Interviewer: The target is a HEPN domain-containing protein: MRLEFMEKKSRFDEFEQEYRDSKAYLRRSRQFQAEGQDHNVVFNVASLALERYLVALCYLYDMEPYNHNYTCLMDTVEMFMDVPEELNKEIRSLDEIFGICSIDDYYHGEPELSDANRILSMCDAVEGLFDQEKISSIRKSLKIMESEL

The starting minibinder is: MSSDDQVDDAIDEVIKIAEDSDSVEEFFRRAEELLEEAESYKRRRAIRRLMNAFMISRERRRKREKEER

Modelled complex:
Amino acid sequence: MRLEFMEKKSRFDEFEQEYRDSKAYLRRSRQFQAEGQDHNVVFNVASLALERYLVALCYLYDMEPYNHNYTCLMDTVEMFMDVPEELNKEIRSLDEIFGICSIDDYYHGEPELSDANRILSMCDAVEGLFDQEKISSIRKSLKIMESEL
Amino acid sequence: MSSDDQVDDAIDEVIKIAEDSDSVEEFFRRAEELLEEAESYKRRRAIRRLMNAFMISRERRRKREKEER
Repeated sequence: MRLEFMEKKSRFDEFEQEYRDSKAYLRRSRQFQAEGQDHNVVFNVASLALERYLVALCYLYDMEPYNHNYTCLMDTVEMFMDVPEELNKEIRSLDEIFGICSIDDYYHGEPELSDANRILSMCDAVEGLFDQEKISSIRKSLKIMESEL
Repeated sequence: MSSDDQVDDAIDEVIKIAEDSDSVEEFFRRAEELLEEAESYKRRRAIRRLMNAFMISRERRRKREKEER
């Protein structure tokens, strides 16, 4: 039995799940926008996408964020990569809409249309931070390890 | 079970509740029942975000219609 393989696969499976979720939320948010849905719905679905993207990024580098608000997520990301300054600032500013100190989801931010467009752009920018060669390399390594069991 | 499947289901369920509900009170009641039954953090977070979005949208629509009259 290869405990090393099982642990590595479990970590990568968690990453892949979050990465798939982030893309699914982003696709759904853009679909809602294209269908003329209210920008509050577009914004909030995109906010789920951005959160999942940042969690996925942390998992790709074996980091576990202690909280999923945007400030805490960006604090974690900064431990393993340099984030463009404007992107970092924009992502952190989203907690002002949601209330950075809220422990539950009862804070009712009021995003504007421009906020919906900005958060969709942030999702695209964060997607660009993913190292596709790193992802491919890990996937290949796991396939080799699996075949040797 | 895929997390993508649960995410899609939550979004669709809240949208259906919003479409089927005759009042804000009915929407809130039904969405809270869905939230109480949710087993995962991601599903609960999705439900809460959509509940917030629809409440804000309905409040903004009422204000705009009132101001335009």

Designer: All the structures and binding effects we discuss are computed, not measured.

Interviewer: Tell me plainly whether Asp12→Asn, Asn52→Trp and Phe54→Arg together help or harm binding.

Designer: They harm it, by prediction. In the starting binder, Asp12 forms a salt bridge with target Arg28, Asn52 grazes target Tyr107, and Phe54 rests on target Val41. The variant has no reliable placement. A charge against that hydrophobic valine may be costly, but the mutations can't be separated. The start remains the running best.

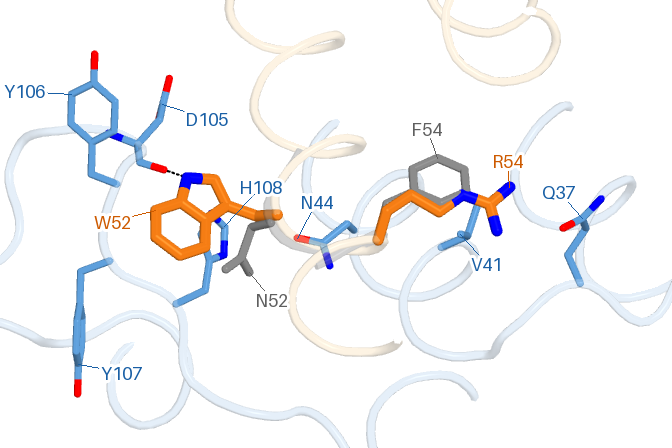
Asn52→Trp and Phe54→Arg near target Val41 and Tyr107, with old side chains gray, new ones orange and target residues blue. Only one of the repeated predictions is pictured each time, with dashes for its possible hydrogen bonds; a bond that most other predictions lack is treated as absent in the text.

Interviewer: If Arg49→Lys and Ala53→Arg were made, would binding suffer?

Designer: Yes, it's predicted to suffer, so both are dropped. Binder Arg49 hydrogen-bonds to target Ser47, lies against Leu48 and pairs with Glu51, while binder Ala53 sits against target Asn40, Val41 and Asn44. No convincing complex emerges. Lysine may not reproduce arginine's bonding, or arginine may crowd the alanine's site.

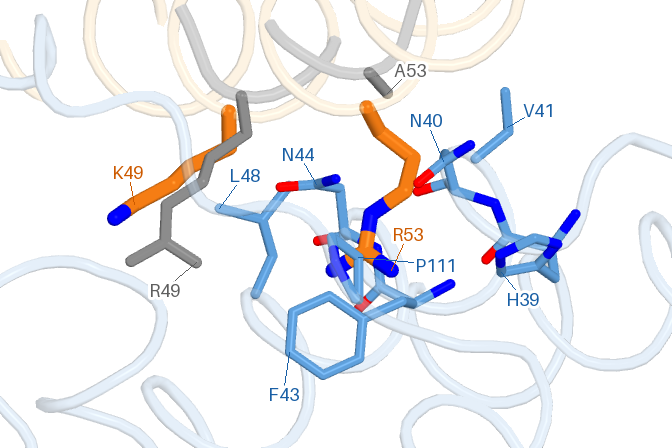
Ala53→Arg and Arg49→Lys laid onto the earlier pose, near target Asn40, Val41, Asn44 and Leu48.

Interviewer: Consider Arg45→Lys with Ala53→Lys. Does that raise, lower or preserve binding?

Designer: It preserves predicted binding, though the binder shifts. Position 45 gives up salt bridges to target Glu51 and Asp105 and only brushes Gln17 and Glu18. Binder Lys53 takes over the pairing with Glu51 and meets target Ser47, Leu48 and Phe98. The new contacts seem to offset the lost ones, and the start stays.

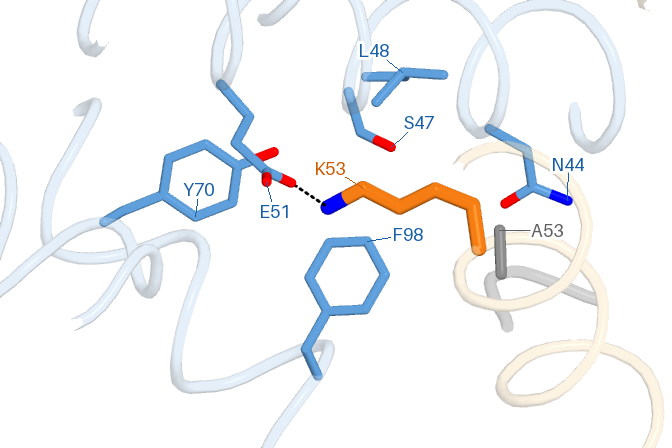
Ala53→Lys near target Ser47, Leu48, Glu51 and Phe98, with the old binder laid onto the new pose.

Interviewer: Assume Arg49→Met and Arg60→Leu were introduced. Is binding predicted to drop?

Designer: Yes, and the pose becomes uncertain. Methionine can't supply binder Arg49's polar bonds, nor can leucine replace binder Arg60's hydrogen bonds to target His39 and the backbone of Glu110 and Pro111. Either loss could matter, and neither mutation is kept.

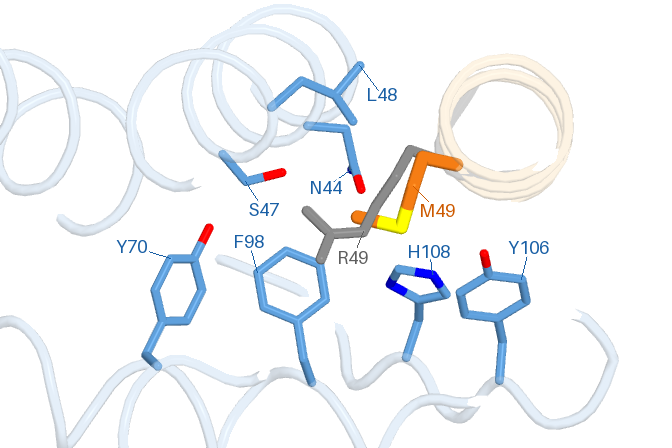
Arg49→Met near target Ser47, Leu48 and Phe98.

Interviewer: Do Val7→Pro and Asp12→Asn help or harm?

Designer: They're predicted to help, giving a new running best. In the binder's first helix, Val7 touches target Tyr25. Proline also reaches Asp21 and Ala24, with a backbone hydrogen bond to Tyr25. Binder Asn12 trades the salt bridge to target Arg28 for a hydrogen bond, and binder Ile11 gains target Val45. Proline is often tolerated near a helix's start and may seat this end more snugly.

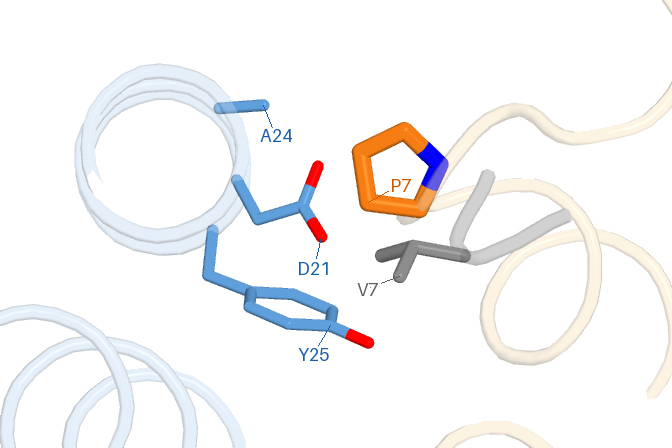
Val7→Pro beside target Asp21, Ala24 and Tyr25.

Interviewer: Would binding suffer with Ala31→Val and Asn52→Thr?

Designer: Yes, the prediction worsens, with no dependable pose, so both are discarded. Binder Asn52 here hydrogen-bonds to the backbone of target Asp105. Binder Ala31, in the second helix, has no lasting target contact, so valine might disturb the binder's own packing. The contacts don't settle the cause.

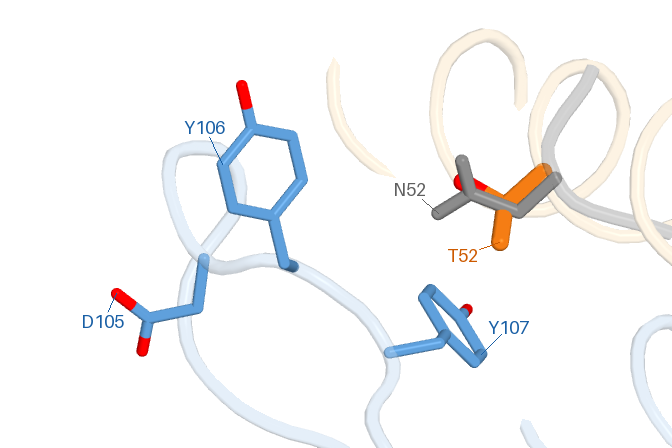
Asn52→Thr near target Asp105, Tyr106 and Tyr107.

Interviewer: Take Ile15→Glu with Arg62→Glu. Is binding raised, lowered or preserved?

Designer: Raised greatly, in the prediction, and this becomes the running best. Binder Glu15 keeps isoleucine's contact with target Phe32 and adds a salt bridge to target Arg28, which binder Asp8 now pairs with too. Position 62 stays clear of the target. Some contacts go, including binder Pro7's hydrogen bond, but acids around Arg28 plausibly outweigh that.

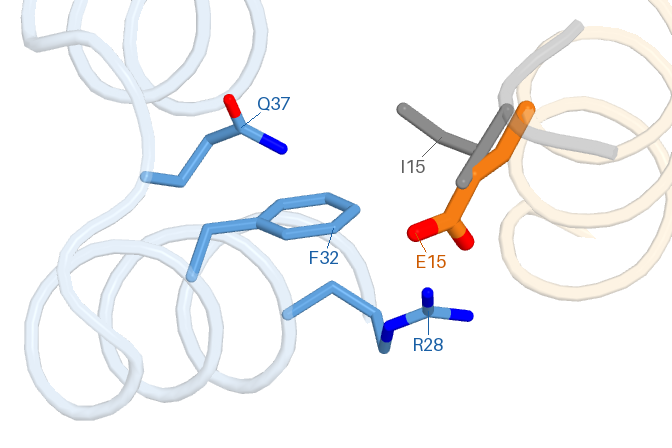
Ile15→Glu beside target Arg28 and Phe32.

Interviewer: Suppose Arg45→His, Ala46→Gly and Ser57→Val were introduced. Is binding predicted to fall?

Designer: No, it stays about level, and none is adopted. In the binder's third helix, His45 replaces a salt bridge to target Glu51 with a hydrogen bond and removes a positive charge near target Arg52. Gly46 mostly loses alanine's contact with target Leu48, while Val57 touches target Asp38 as serine does. Gains and losses may cancel.

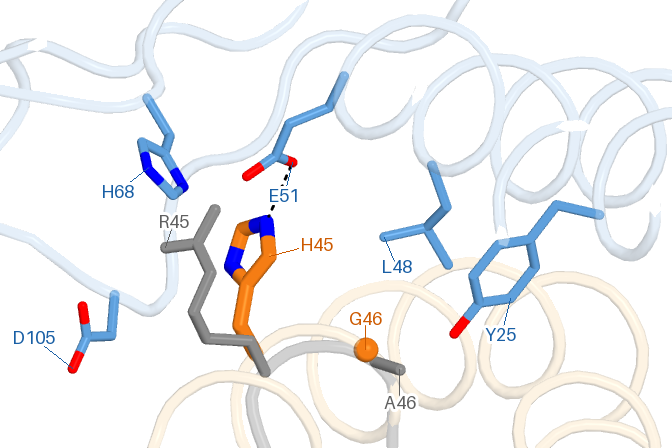
Arg45→His and Ala46→Gly near target Tyr25, Leu48 and Glu51.

Interviewer: Plainly, do Arg45→His, Asn52→Thr and Ala53→Gly help or harm?

Designer: They help predicted binding, and all three join the running best. Binder His45 both touches and hydrogen-bonds to target Glu51, without arginine's likely repulsion from Arg52. Binder Thr52 settles against target Asn44, whereas asparagine now only skims Asn40. Gly53 loosens alanine's contacts with target Asn40, Val41 and Asn44. His45 and Thr52 have each appeared without a gain, so context seems to matter.

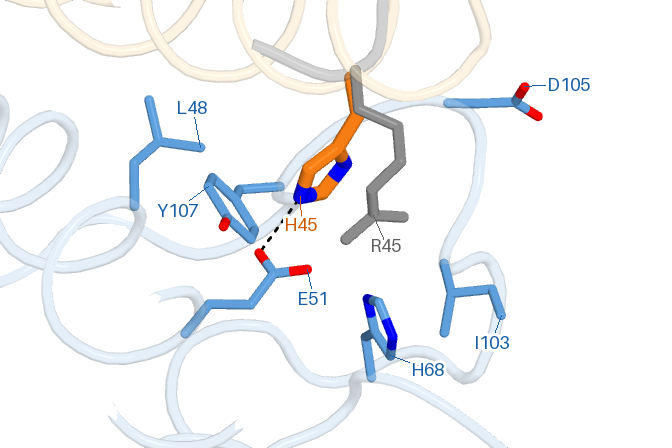
Arg45→His near target Leu48, Glu51 and Asp105.

Interviewer: If Met1→Ile, Glu15→Arg and Phe54→Leu were made, would binding suffer?

Designer: Yes, severely by prediction, with no credible pose, so all are rejected. Binder Met1 has no regular target contact. But Arg15 would put a positive charge where glutamate pairs with target Arg28, and Leu54 removes the ring lying on target Val41. Both are plausible causes.

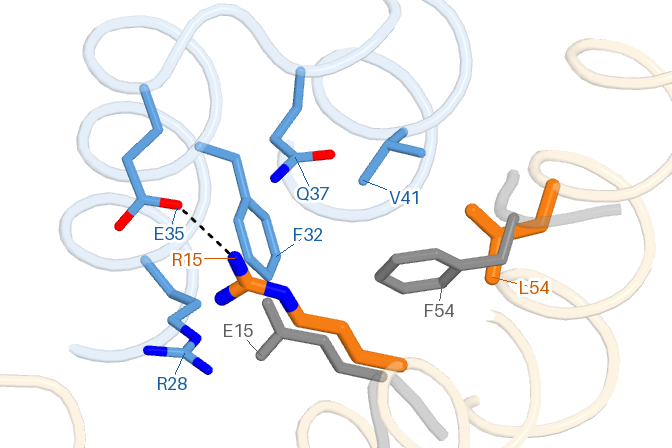
Glu15→Arg and Phe54→Leu near target Arg28, Phe32 and Val41.

Interviewer: Consider Ile56→Ser and Arg60→Lys. Do they raise, lower or preserve binding?

Designer: They preserve it in the model, and the running best stands. Binder Ser56 keeps isoleucine's contact with target Asn40 but loses Glu110. Lys60 retains arginine's current salt bridge to target Asp38. Binder Phe28 and Met55 gain contacts with target Tyr106 and Tyr107, respectively, perhaps compensating.

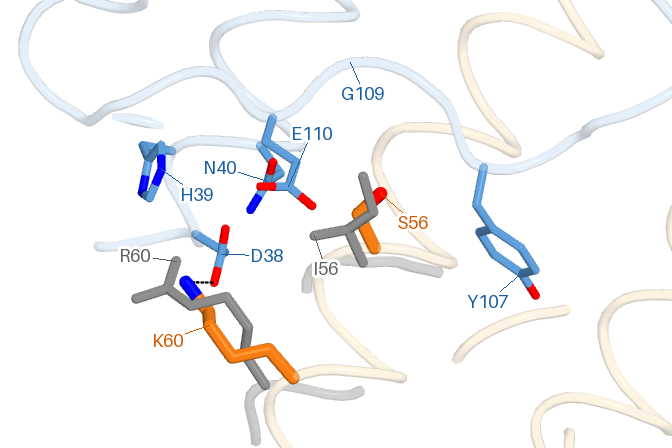
Arg60→Lys and Ile56→Ser near target Asp38, Asn40 and Glu110.

Interviewer: Assume Asp5→Ser, Phe54→Trp and Lys63→Glu. Is binding predicted to drop?

Designer: No, it's predicted to rise, and all three are carried forward. Binder Trp54 keeps phenylalanine's contact with target Val41 and extends to Phe32 and Gln37. Positions 5 and 63 hold no target contact before or after. The larger ring covering a mostly hydrophobic patch is the likeliest explanation, though it isn't tested alone.

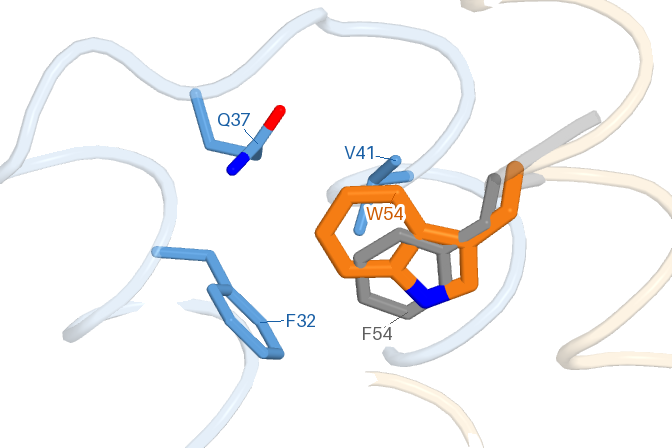
Phe54→Trp beside target Phe32, Gln37 and Val41.

Interviewer: Do Ser23→Thr and Glu36→Ala help or harm binding?

Designer: Neither, really, as predicted, and they aren't kept. Position 23 lies in a binder loop and 36 in its second helix, and neither engages the target with either side chain.

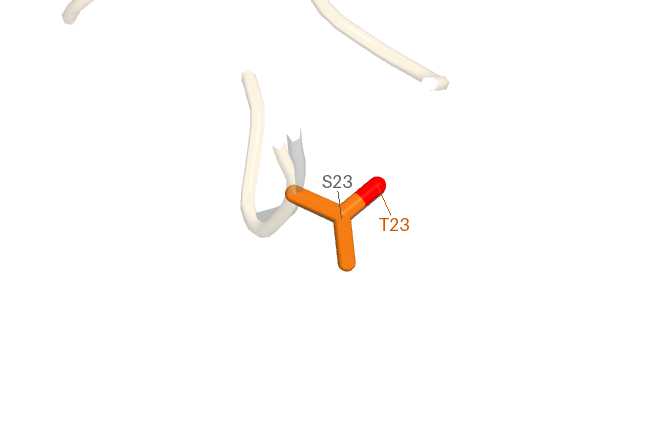
Ser23→Thr, with no target residue close enough to draw.

Interviewer: Would Arg44→Lys with Ile56→Ser make binding suffer?

Designer: No, it's expected to hold steady, leaving the running best unchanged. Binder position 44 stays out of the interface. Ser56 again keeps target Asn40 and loses Glu110, and binder Arg60 loses the salt bridge it now has to Glu110. Those contacts appear dispensable.

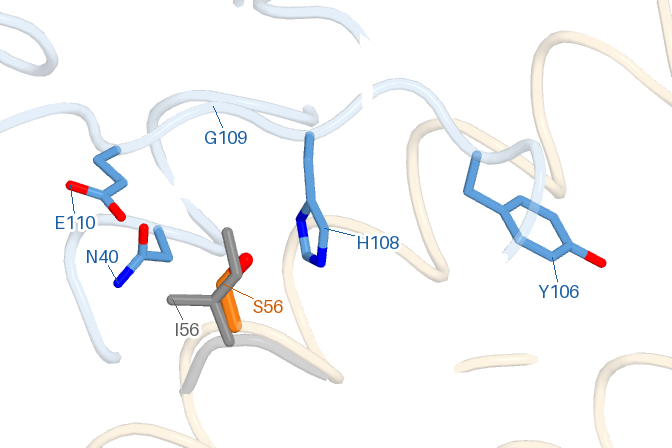
Ile56→Ser near target Asn40 and Glu110.

Interviewer: And Ser5→Gln with Leu35→Met: is binding raised, lowered or preserved?

Designer: Preserved, by prediction, so neither is taken up. Old or new, these side chains in the binder's opening loop and second helix make no sustained contact with the target.

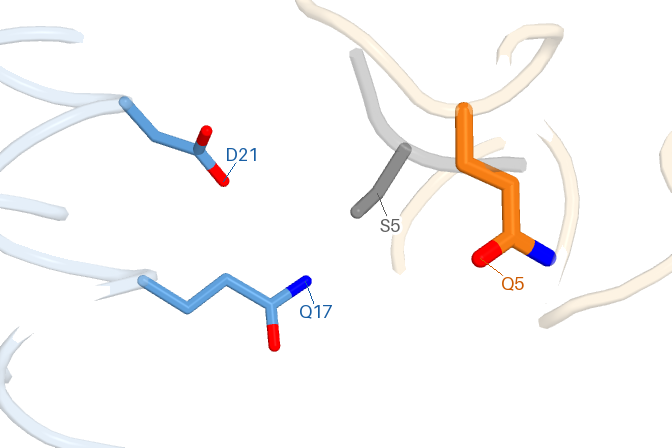
Ser5→Gln near target Gln17 and Asp21.

Interviewer: With Asp9→Arg, Ile56→Ser and Arg60→Glu, is binding predicted to drop?

Designer: No, it's predicted to stay level, and the running best holds. Binder position 9 remains free of the target, and Ser56 behaves as before. Glu60 trades the salt bridge to target Glu110 for a hydrogen bond to Asn40, near the like-charged Asp38. Binder Glu15 loses its pairing with target Arg28, while binder Leu50 gains target Val45. Tolerating a charge reversal suggests position 60 is undemanding here.

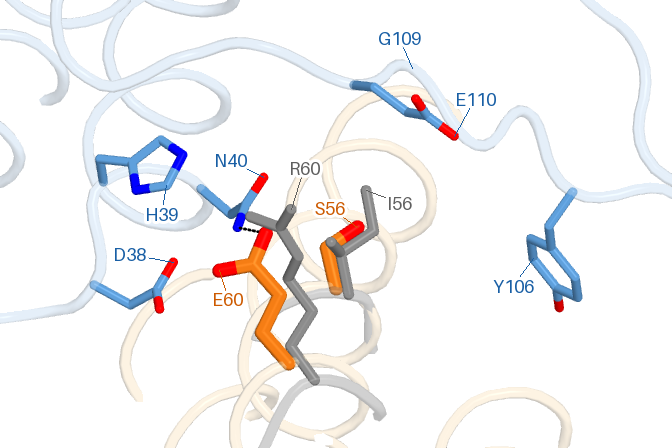
Arg60→Glu and Ile56→Ser near target Asp38, Asn40 and Glu110.

Interviewer: Tell me whether Pro7→Trp, Lys42→Asn and Met55→Trp help or harm.

Designer: They harm predicted binding badly, leaving no trustworthy pose, and are dropped. Tryptophan may crowd binder Pro7's site against target Asp21, Ala24 and Tyr25, or Met55's against target Tyr107. Asparagine also can't form binder Lys42's salt bridges to target Glu18 and Asp21. Any of these could be responsible.

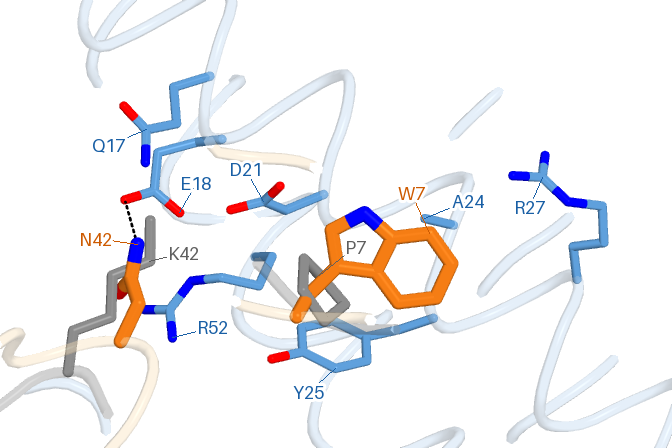
Lys42→Asn and Pro7→Trp near target Glu18, Asp21, Ala24 and Tyr25.

Interviewer: Which design is best overall?

Designer: The one from the round that introduces Trp54, with a confidently modelled interface and far better predicted binding than the start: MSSDSQPDDAINEVEKIAEDSDSVEEFFRRAEELLEEAESYKRRHAIRRLMTGWMISRERREEREKEER

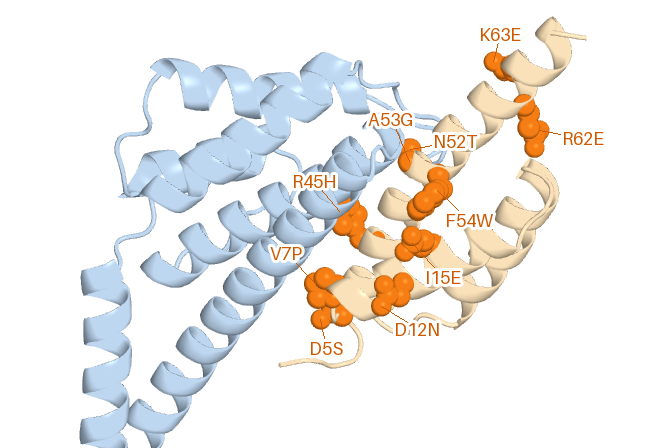
The final complex, with the target pale blue, the binder pale orange and side chains that differ from the start as orange spheres.

Interviewer: What does this target want from a binder?

Designer: On the binder's first helix, the predictions favor compact Pro7 against target Tyr25, hydrophobic Ile11 across target Tyr25 and Phe32, and acidic or polar partners for target Arg28, namely Asp8, Asn12 and Glu15.

On the third helix, they favor Lys42 facing target Glu18 and Asp21, His45 bonding to target Glu51, Arg49 reaching target Ser47 and Leu48, and a large aromatic at 54 over target Phe32 and Val41. Small binder residues at 52 and 53 suit the surface around target Asn44, while binder Phe28, Met51 and Met55 cover target Tyr106 and Tyr107. Binder positions 56 and 60 are more forgiving.

Since every round combines mutations, the cautions are inferences. The predictions argue against a positive charge at binder position 15, added bulk at 7 or 55, replacing Lys42 or Arg49, and giving up the aromatic ring at 54.